Reading a binder of the terminase small subunit, one mutation at a time

The target is the terminase small subunit from an unclassified Streptomyces, possibly only one domain of it.

Target sequence: MAVKKKVDEYRERLIFQYASAGLGLSPNDLLNIEQAAHHLAEAESLDNRVRRDGVMIEGGNRKGMQVMNPLIEEARKQRTSASALLNRIEIPESAGGTRKLTRSEQNRKNASRRYQ

Starting binder, a 68-residue minibinder: SNPRRLSAEVLIAAYRYYLRNGGTLDPEGRARIISVTGMSREELREVLSEEKDEDAEEFIDALFAEKQ

The two are predicted to dock like this:
């Protein structure tokens, strides 16, 4: 499958979206975007295969048994990997945006509230 | 990497996406792309010199367009 053209399309879309939002992208941000684009292109390829083969497919050792297409979960894993990379691209806080708490910070805050 | 080179990479990516999506940019997106790249018309032409000239000039004009 010629995934490289799709990778370029996802990379360019992401760069356009960040630039049109006014974000200056560092070299590390561009590397993260490229890797995310690879994951997104793969996820789309897997979705296309699911569309062709079906959400439910014949199961392994029994004729007529239906199981969920395992490529659905693989596509989800690819999108999760892309999201993790893109979450590393921070929005400048000096631009008036509210910084989101990390998972660790959220858990600490919840724990301290418990003893008040 | 060189900040000019980084801006050129961003500009080329934005241009290719613009073409792929039918040449639509809202005025706020245009202003932000100019701000992020920090380039003049001449610099934009140089960066896009290996792309199709008529499409590149249309994009550059769209970036600098003001409501008349």

Every structure and every outcome below was worked out by computation from scores of the modelled interface; nothing here was measured in an experiment.

Is the A14K mutant worse at binding the target than the reference, which for now is the starting binder? Ala14 sits on the binder's first helix, where its small side chain only grazes the target's Phe16. The mutation puts a long, positively charged side chain in its place.

Prediction: Yes, it is worse. The model no longer settles on a dependable arrangement of the two proteins, so there are no new contacts to read. A likely reason is size: a spot this close to Phe16 may have little room for a longer side chain. The reference stays as it was.

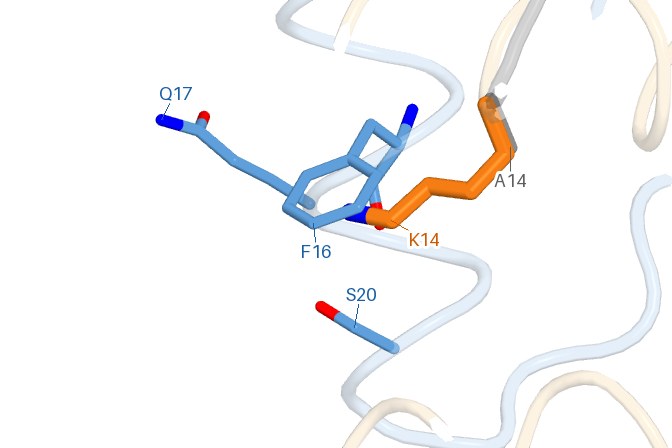
Close-up of A14K modelled onto the reference's pose, with the old side chain in gray, the new one in orange and the target's Phe16, Gln17 and Ser20 in blue. Throughout, dashed lines are the polar contacts of just the one model drawn; a bond that most other predictions lack is treated as absent in the text.

Hypothetically, would L6A make this binder worse at binding the target or better? Leu6 lies near the start of the first helix and rests against the target's Ser26 and Leu30. Alanine keeps the site apolar but removes most of the side chain.

Prediction: Better. Ala6 now touches the target's Pro27 instead. Elsewhere, the binder's Val10 picks up contact with the target's Leu25, and Val36 with the target's Ala19. The smaller side chain may let these neighbors make better use of the surface. L6A is carried forward, and the binder containing it becomes the reference.

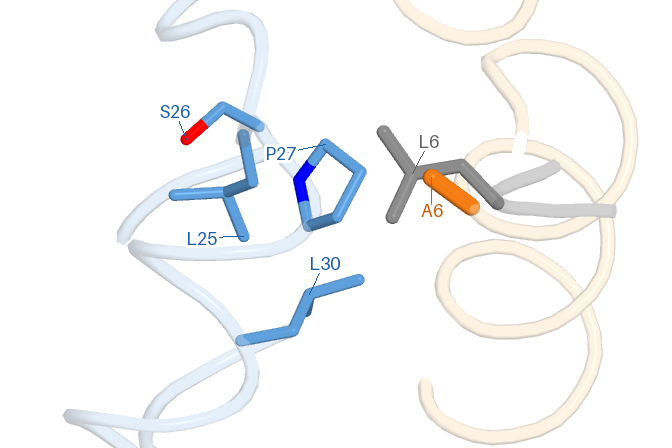
Close-up of L6A with the target's Leu25, Ser26, Pro27 and Leu30.

Does A6F/R16E strengthen how the binder holds onto the target? Both positions are on the first helix. Ala6 touches the target's Pro27, while Arg16 lies against the target's Glu12 and forms a salt bridge with it. The mutant places a large aromatic ring at the first site and reverses the charge at the second.

Prediction: No, binding gets much weaker. No trustworthy pose emerges. Glutamate facing the target's Glu12 would set two negative charges against each other, which probably hurts, but the two mutations came together and the blame can't be divided here. The reference is unchanged.

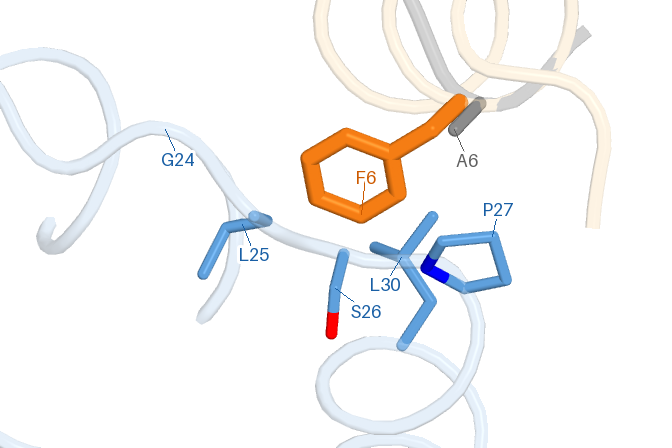
Close-up of A6F modelled onto the reference's pose, with the target's Leu25, Pro27 and Leu30 among the residues drawn.

Rate R20N/R32Y: helps, hurts, or neutral? Arg20, late in the first helix, touches the target's Glu9 and pairs with the target's Glu12 in a salt bridge. Arg32, on the second helix, hydrogen-bonds to the backbone of the target's Ser20 and covers Ser20, Ala21 and Gly22.

Prediction: Hurts, and by a wide margin. The model loses its grip on how the partners fit together. Asparagine has no charge to offer Glu12, which may be part of the problem, though the pair doesn't show how much each change costs. The reference stays.

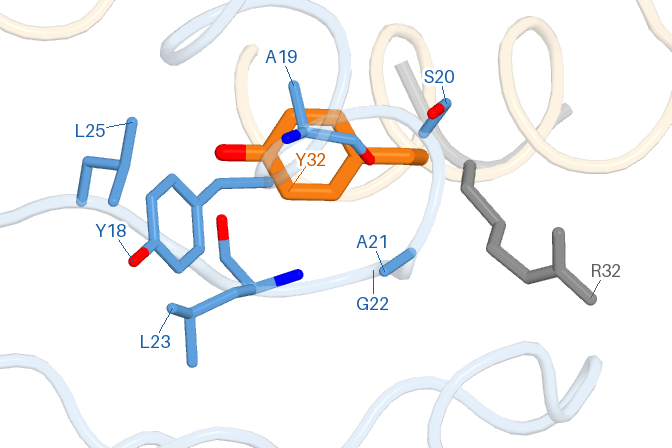
Close-up of R32Y modelled onto the reference's pose, with the target's Ser20, Ala21 and Gly22 among the residues drawn.

True or false: R32K/S35P makes the binder a weaker binder of the target. Arg32 has the Ser20 backbone hydrogen bond and the neighboring contacts just described. Ser35, a turn further along the second helix, has no steady contact with the target.

Prediction: True, it becomes much weaker. Again the pose can't be relied on. Lysine keeps the positive charge, so proline is a natural suspect, since it tends to disrupt helices when placed inside them. That remains a guess, because neither mutation was tried alone. The reference holds.

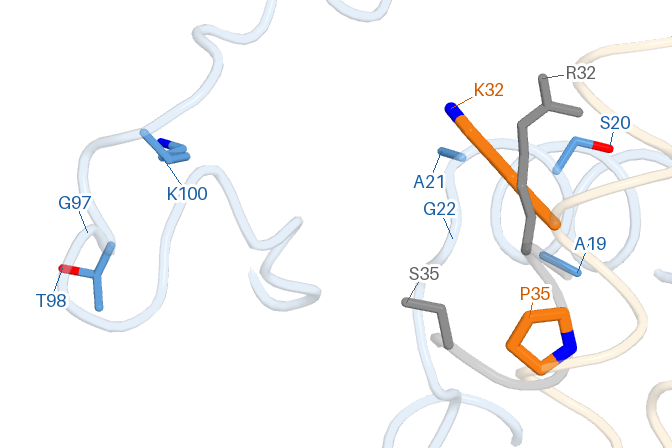
Close-up of R32K and S35P with the target's Ala19, Ser20, Ala21 and Gly22 among the residues drawn.

Is the E28H/R32F mutant worse at binding the target than the reference? Glu28, at the start of the second helix, makes no lasting contact with the target. Arg32 is still the residue bonded to the Ser20 backbone.

Prediction: Yes, it is far worse, with no reliable arrangement to inspect. Phenylalanine's side chain can't form a hydrogen bond like the one Arg32 makes, which may explain some of the drop. The histidine could contribute too, and this mutant can't separate them. The reference remains in place.

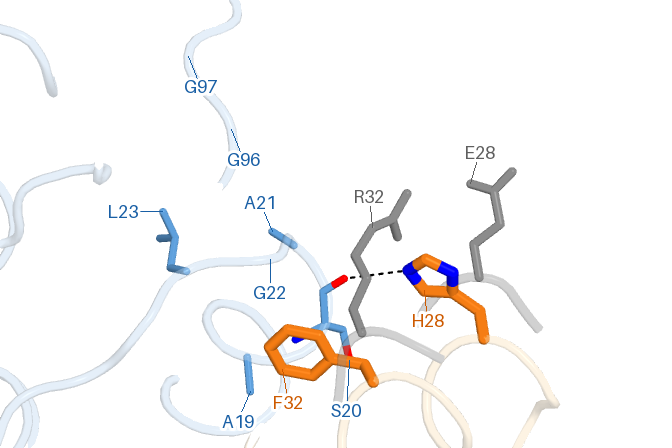
Close-up of R32F and E28H with the target's Ser20, Ala21 and Gly22 among the residues drawn.

Hypothetically, would R16A make this binder worse at binding the target or better? Here Arg16 changes alone. In the reference it lies along the target's Glu12 and is joined to it by a salt bridge.

Prediction: Worse, by a large amount. The modelled complex loses its definition. Alanine has neither the charge nor the reach to replace arginine beside Glu12, and that is the probable cause. It also shows that losing Arg16 is enough for a large predicted drop, with no change at position 6. The reference is kept.

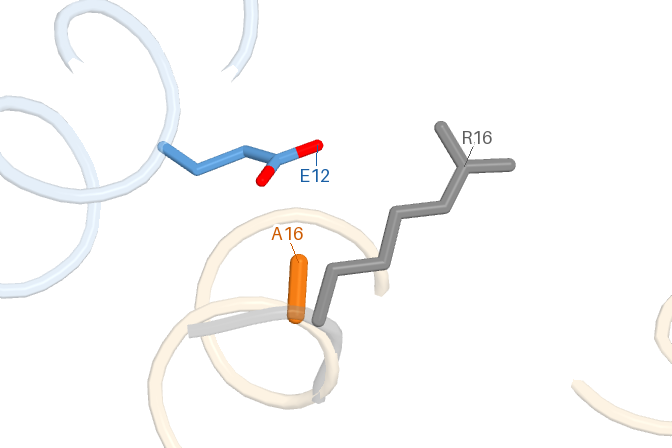
Close-up of R16A modelled onto the reference's pose, with the target's Glu12.

Does I33T strengthen how the binder holds onto the target? Ile33 is on the second helix, pressed against the target's Phe16, Ala19 and Ser20. Threonine is smaller and carries a polar hydroxyl.

Prediction: No, binding gets much weaker, and the model can't place the partners with any assurance. Trading an oily side chain for a more polar one next to Phe16 and Ala19 probably gives up hydrophobic contact. The reference stays the same.

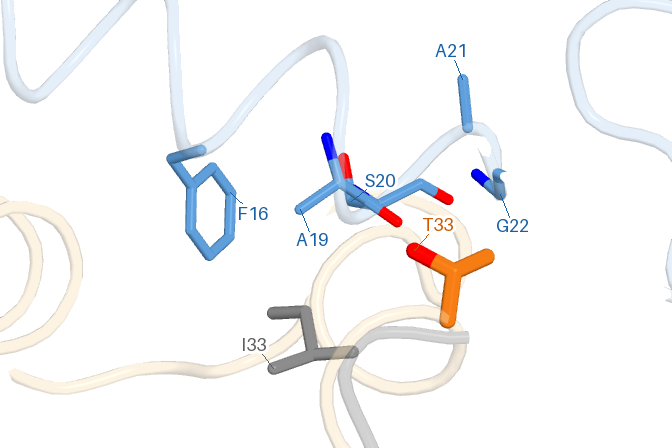
Close-up of I33T modelled onto the reference's pose, with the target's Phe16, Ala19 and Ser20 among the residues drawn.

Rate A6W: helps, hurts, or neutral? Position 6 is tested by itself this time. Ala6 touches the target's Pro27, and tryptophan is the largest side chain available.

Prediction: Hurts. The pose becomes too uncertain to read contacts from. The likely trouble is bulk, with the big ring system crowding a site where alanine fits. The reference still has Ala6.

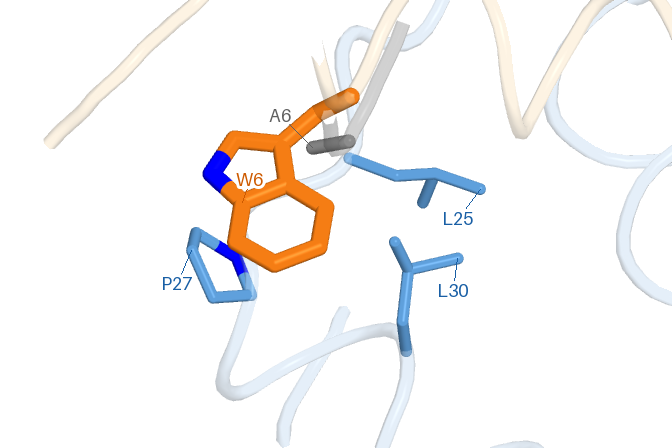
Close-up of A6W with the target's Leu25, Pro27 and Leu30.

True or false: R32N makes the binder a weaker binder of the target. Arg32 once more starts with its hydrogen bond to the Ser20 backbone and its contacts with the target's Ser20, Ala21 and Gly22. Asparagine is shorter and uncharged, but still polar.

Prediction: False, it becomes a stronger binder. Asn32 keeps the hydrogen bond and touches the same three residues. Its amide can evidently do the same job in the model, but since the contacts match, they don't explain the gain. R32N joins L6A in the new reference.

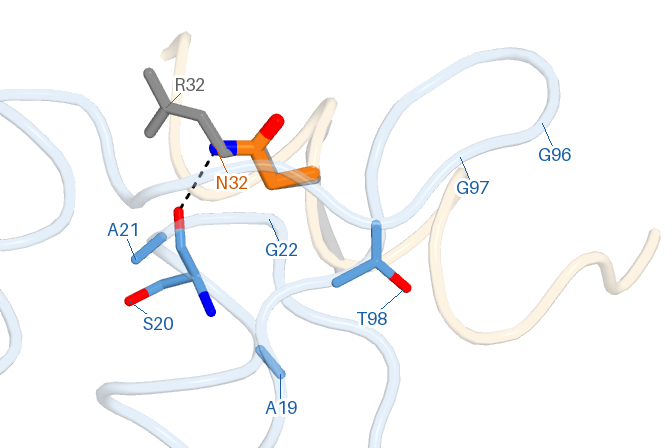
Close-up of R32N with the target's Ser20, Ala21 and Gly22 among the residues drawn.

Is the Y17F mutant worse at binding the target than the reference? Tyr17, on the first helix, lies against the target's Glu12, Arg13 and Phe16. The mutation removes only its hydroxyl.

Prediction: No, it is about equivalent. Phe17 touches the same three residues, so the aromatic ring seems able to hold them without the hydroxyl in this version of the binder. Nearby, the binder's Glu9 loses its packing against the target's Arg11, and the binder's Arg16 comes close to that same like-charged residue. The reference keeps Tyr17.

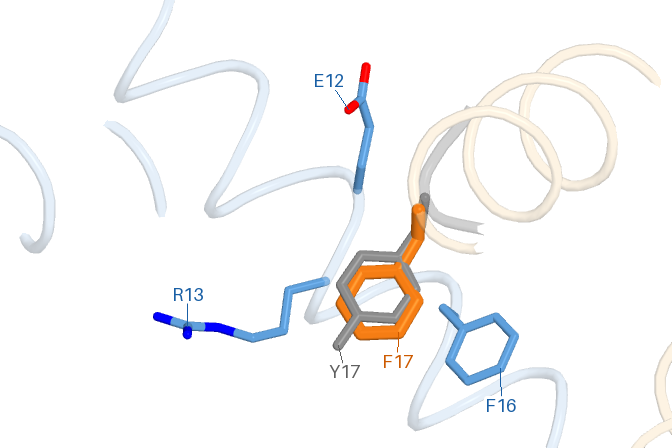
Close-up of Y17F with the target's Glu12, Arg13 and Phe16.

Hypothetically, would E9S make this binder worse at binding the target or better? The binder's Glu9, on the first helix, forms a salt bridge with the target's Arg11 and also touches the target's Leu30.

Prediction: Worse. Ser9 makes only faint contact with Leu30, and the binder's Val10 loses its own contact there. Serine has no negative charge to pair with Arg11, which is the likely main cost. Glu9 stays in the reference.

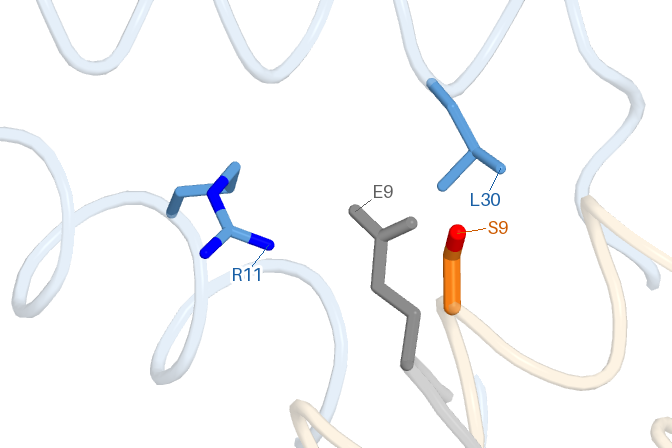
Close-up of E9S with the target's Arg11 and Leu30.

Does E28S strengthen how the binder holds onto the target? Glu28 now just brushes the target's Ser20 from the start of the second helix.

Prediction: No, binding stays roughly where it was. Ser28 brushes Ser20 in the same way, while the binder's Ile33 loses its contact with that residue. With so little contact at position 28 to begin with, there was probably little to lose. The reference is unaltered.

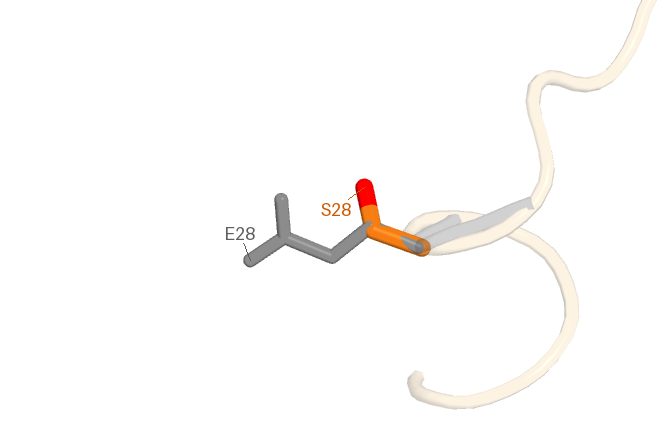
Close-up of E28S, with the old binder laid onto the new pose.

Rate G23I/G29I: helps, hurts, or neutral? Gly23, in the loop after the first helix, has no steady contact with the target. Gly29, early in the second helix, only skims the target's Ser20. Both glycines become isoleucine.

Prediction: Helps. Ile23 now lies against the target's Phe16 and Ile29 against Ser20. In exchange, the binder's Arg16 loses its salt bridge with the target's Glu12, though it still touches it, and Ile33 no longer reaches Ser20. Added hydrophobic surface probably outweighs those losses, but the share owed to each isoleucine is unknown. Both are carried into the reference.

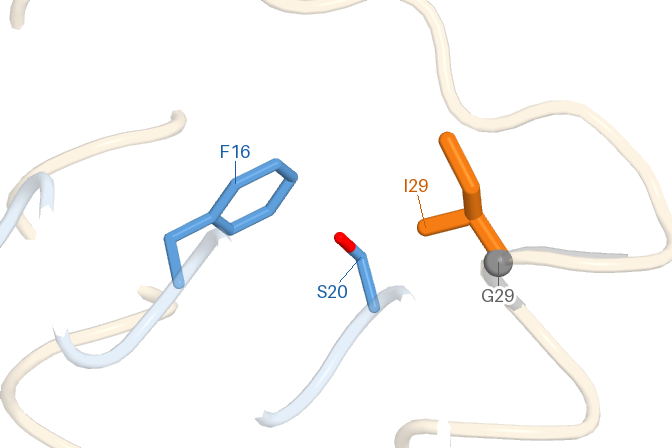
Close-up of G29I, with the old binder laid onto the new pose and the target's Phe16 and Ser20.

True or false: Y17F makes the binder a weaker binder of the target. This is the same mutation as before, now made in a reference that has Ile23 and Ile29. Tyr17 still touches the target's Glu12, Arg13 and Phe16.

Prediction: True, it becomes much weaker, and no firm pose is found. The contacts don't explain why losing the hydroxyl matters here when it hardly mattered earlier. What a mutation does can depend on the binder around it. Tyr17 is retained.

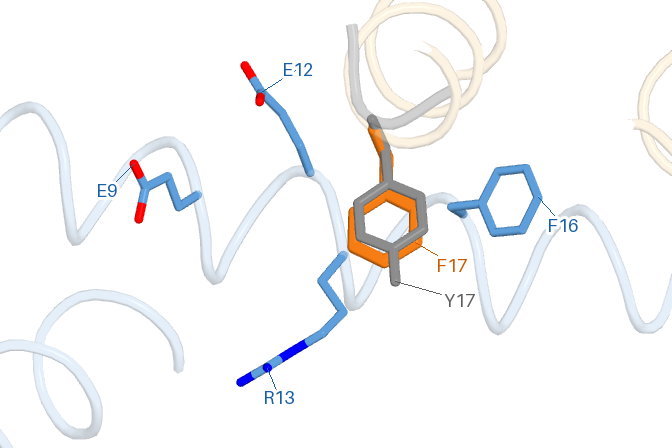
Close-up of Y17F modelled onto the reference's pose, with the target's Glu12, Arg13 and Phe16 among the residues drawn.

Is the A14T mutant worse at binding the target than the reference? Ala14 still only grazes the target's Phe16, and threonine is modestly larger.

Prediction: Yes, it is far worse. The binder shifts on the target, and Thr14 merely skims Ile15. The salt bridge from the binder's Glu9 to the target's Arg11 disappears, as do Val10's contact with Leu30 and Leu25's with Phe16. Even this small increase in size may be too much for the site. The reference keeps Ala14.

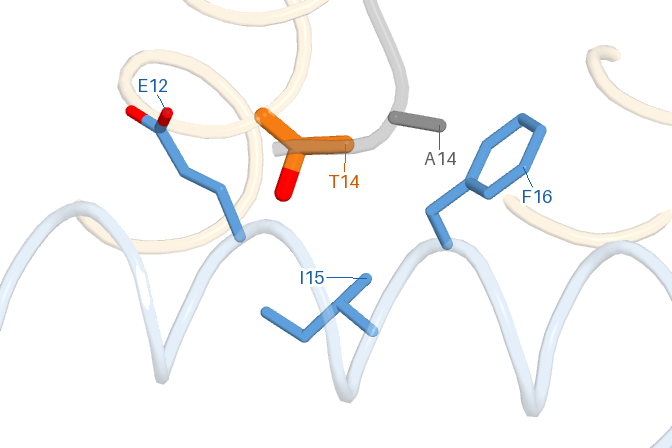
Close-up of A14T with the target's Glu12, Ile15 and Phe16.

Hypothetically, would E42D make this binder worse at binding the target or better? Glu42 is on the third helix, away from any steady contact with the target.

Prediction: Neither better nor worse. Asp42 makes no steady contact either. The charge is the same and the site is off the interface, so a flat result is unsurprising. The reference doesn't change.

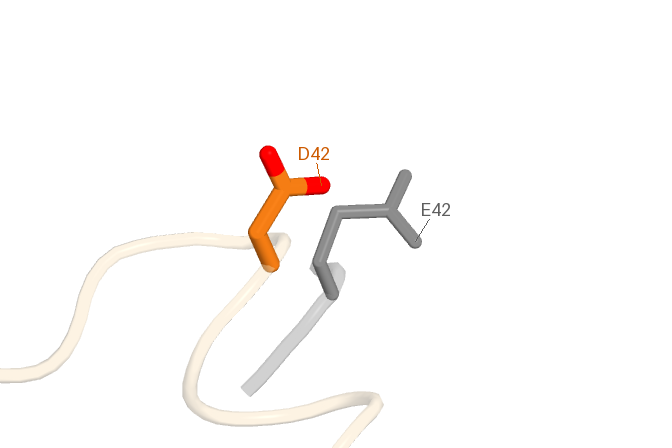
Close-up of E42D on the binder's third helix.

Does A6E strengthen how the binder holds onto the target? Ala6 touches the target's Pro27, and glutamate brings both length and a negative charge.

Prediction: No, binding stays roughly where it was. Glu6 touches Pro27 and Leu30, and the binder's Arg16 regains its salt bridge with the target's Glu12. Against that, Val10 loses Leu30 and Val36 loses Ala19. The gains and losses may simply cancel. Ala6 stays.

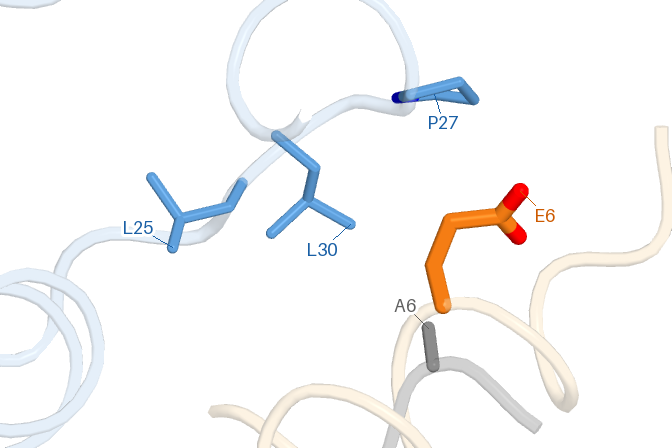
Close-up of A6E with the target's Leu25, Pro27 and Leu30.

The best design overall is therefore the reference carrying L6A, R32N and G23I/G29I, predicted to be a far better binder than the starting one.

Final binder: SNPRRASAEVLIAAYRYYLRNGITLDPEIRANIISVTGMSREELREVLSEEKDEDAEEFIDALFAEKQ

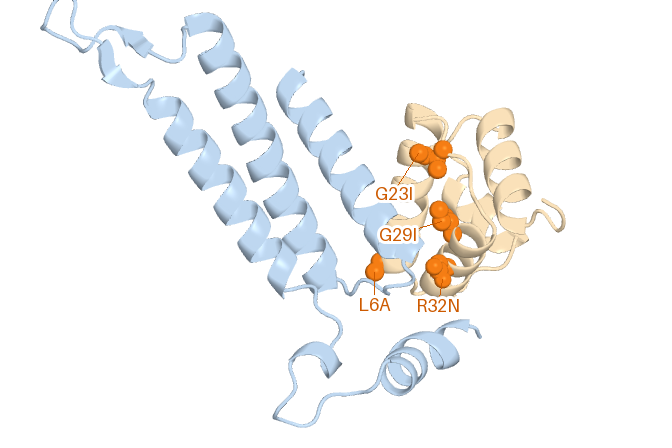
The whole final complex, with the target in pale blue, the binder in pale orange and the side chains that differ from the start as orange spheres.

What does this target want from a binder? The predictions favor a first helix that answers its charges: a negative residue at position 9 for the target's Arg11, and arginine at 16 beside the target's Glu12. Arg20 also pairs with Glu12, but was only tested alongside another change. Between them, position 14 should stay as small as alanine, and Tyr17 is the safer choice, since phenylalanine was harmless in one version and very costly in another.

Around the target's Phe16, the predictions favor oily side chains: isoleucine at 33, and probably at 23, with Ile29 nearby against Ser20, though those last two were only tested together. At position 32, asparagine does best, keeping the hydrogen bond to the Ser20 backbone; tyrosine, lysine and phenylalanine all did badly there, but always with a second mutation. Position 6 favors alanine over leucine, accepts glutamate about equally, and does poorly with tryptophan. Things to avoid are extra bulk at 14, a lost charge at 9 or 16, and a polar swap at 33. Positions with little contact, such as 28 and 42, tolerated the mild single changes tried, and offer less to gain.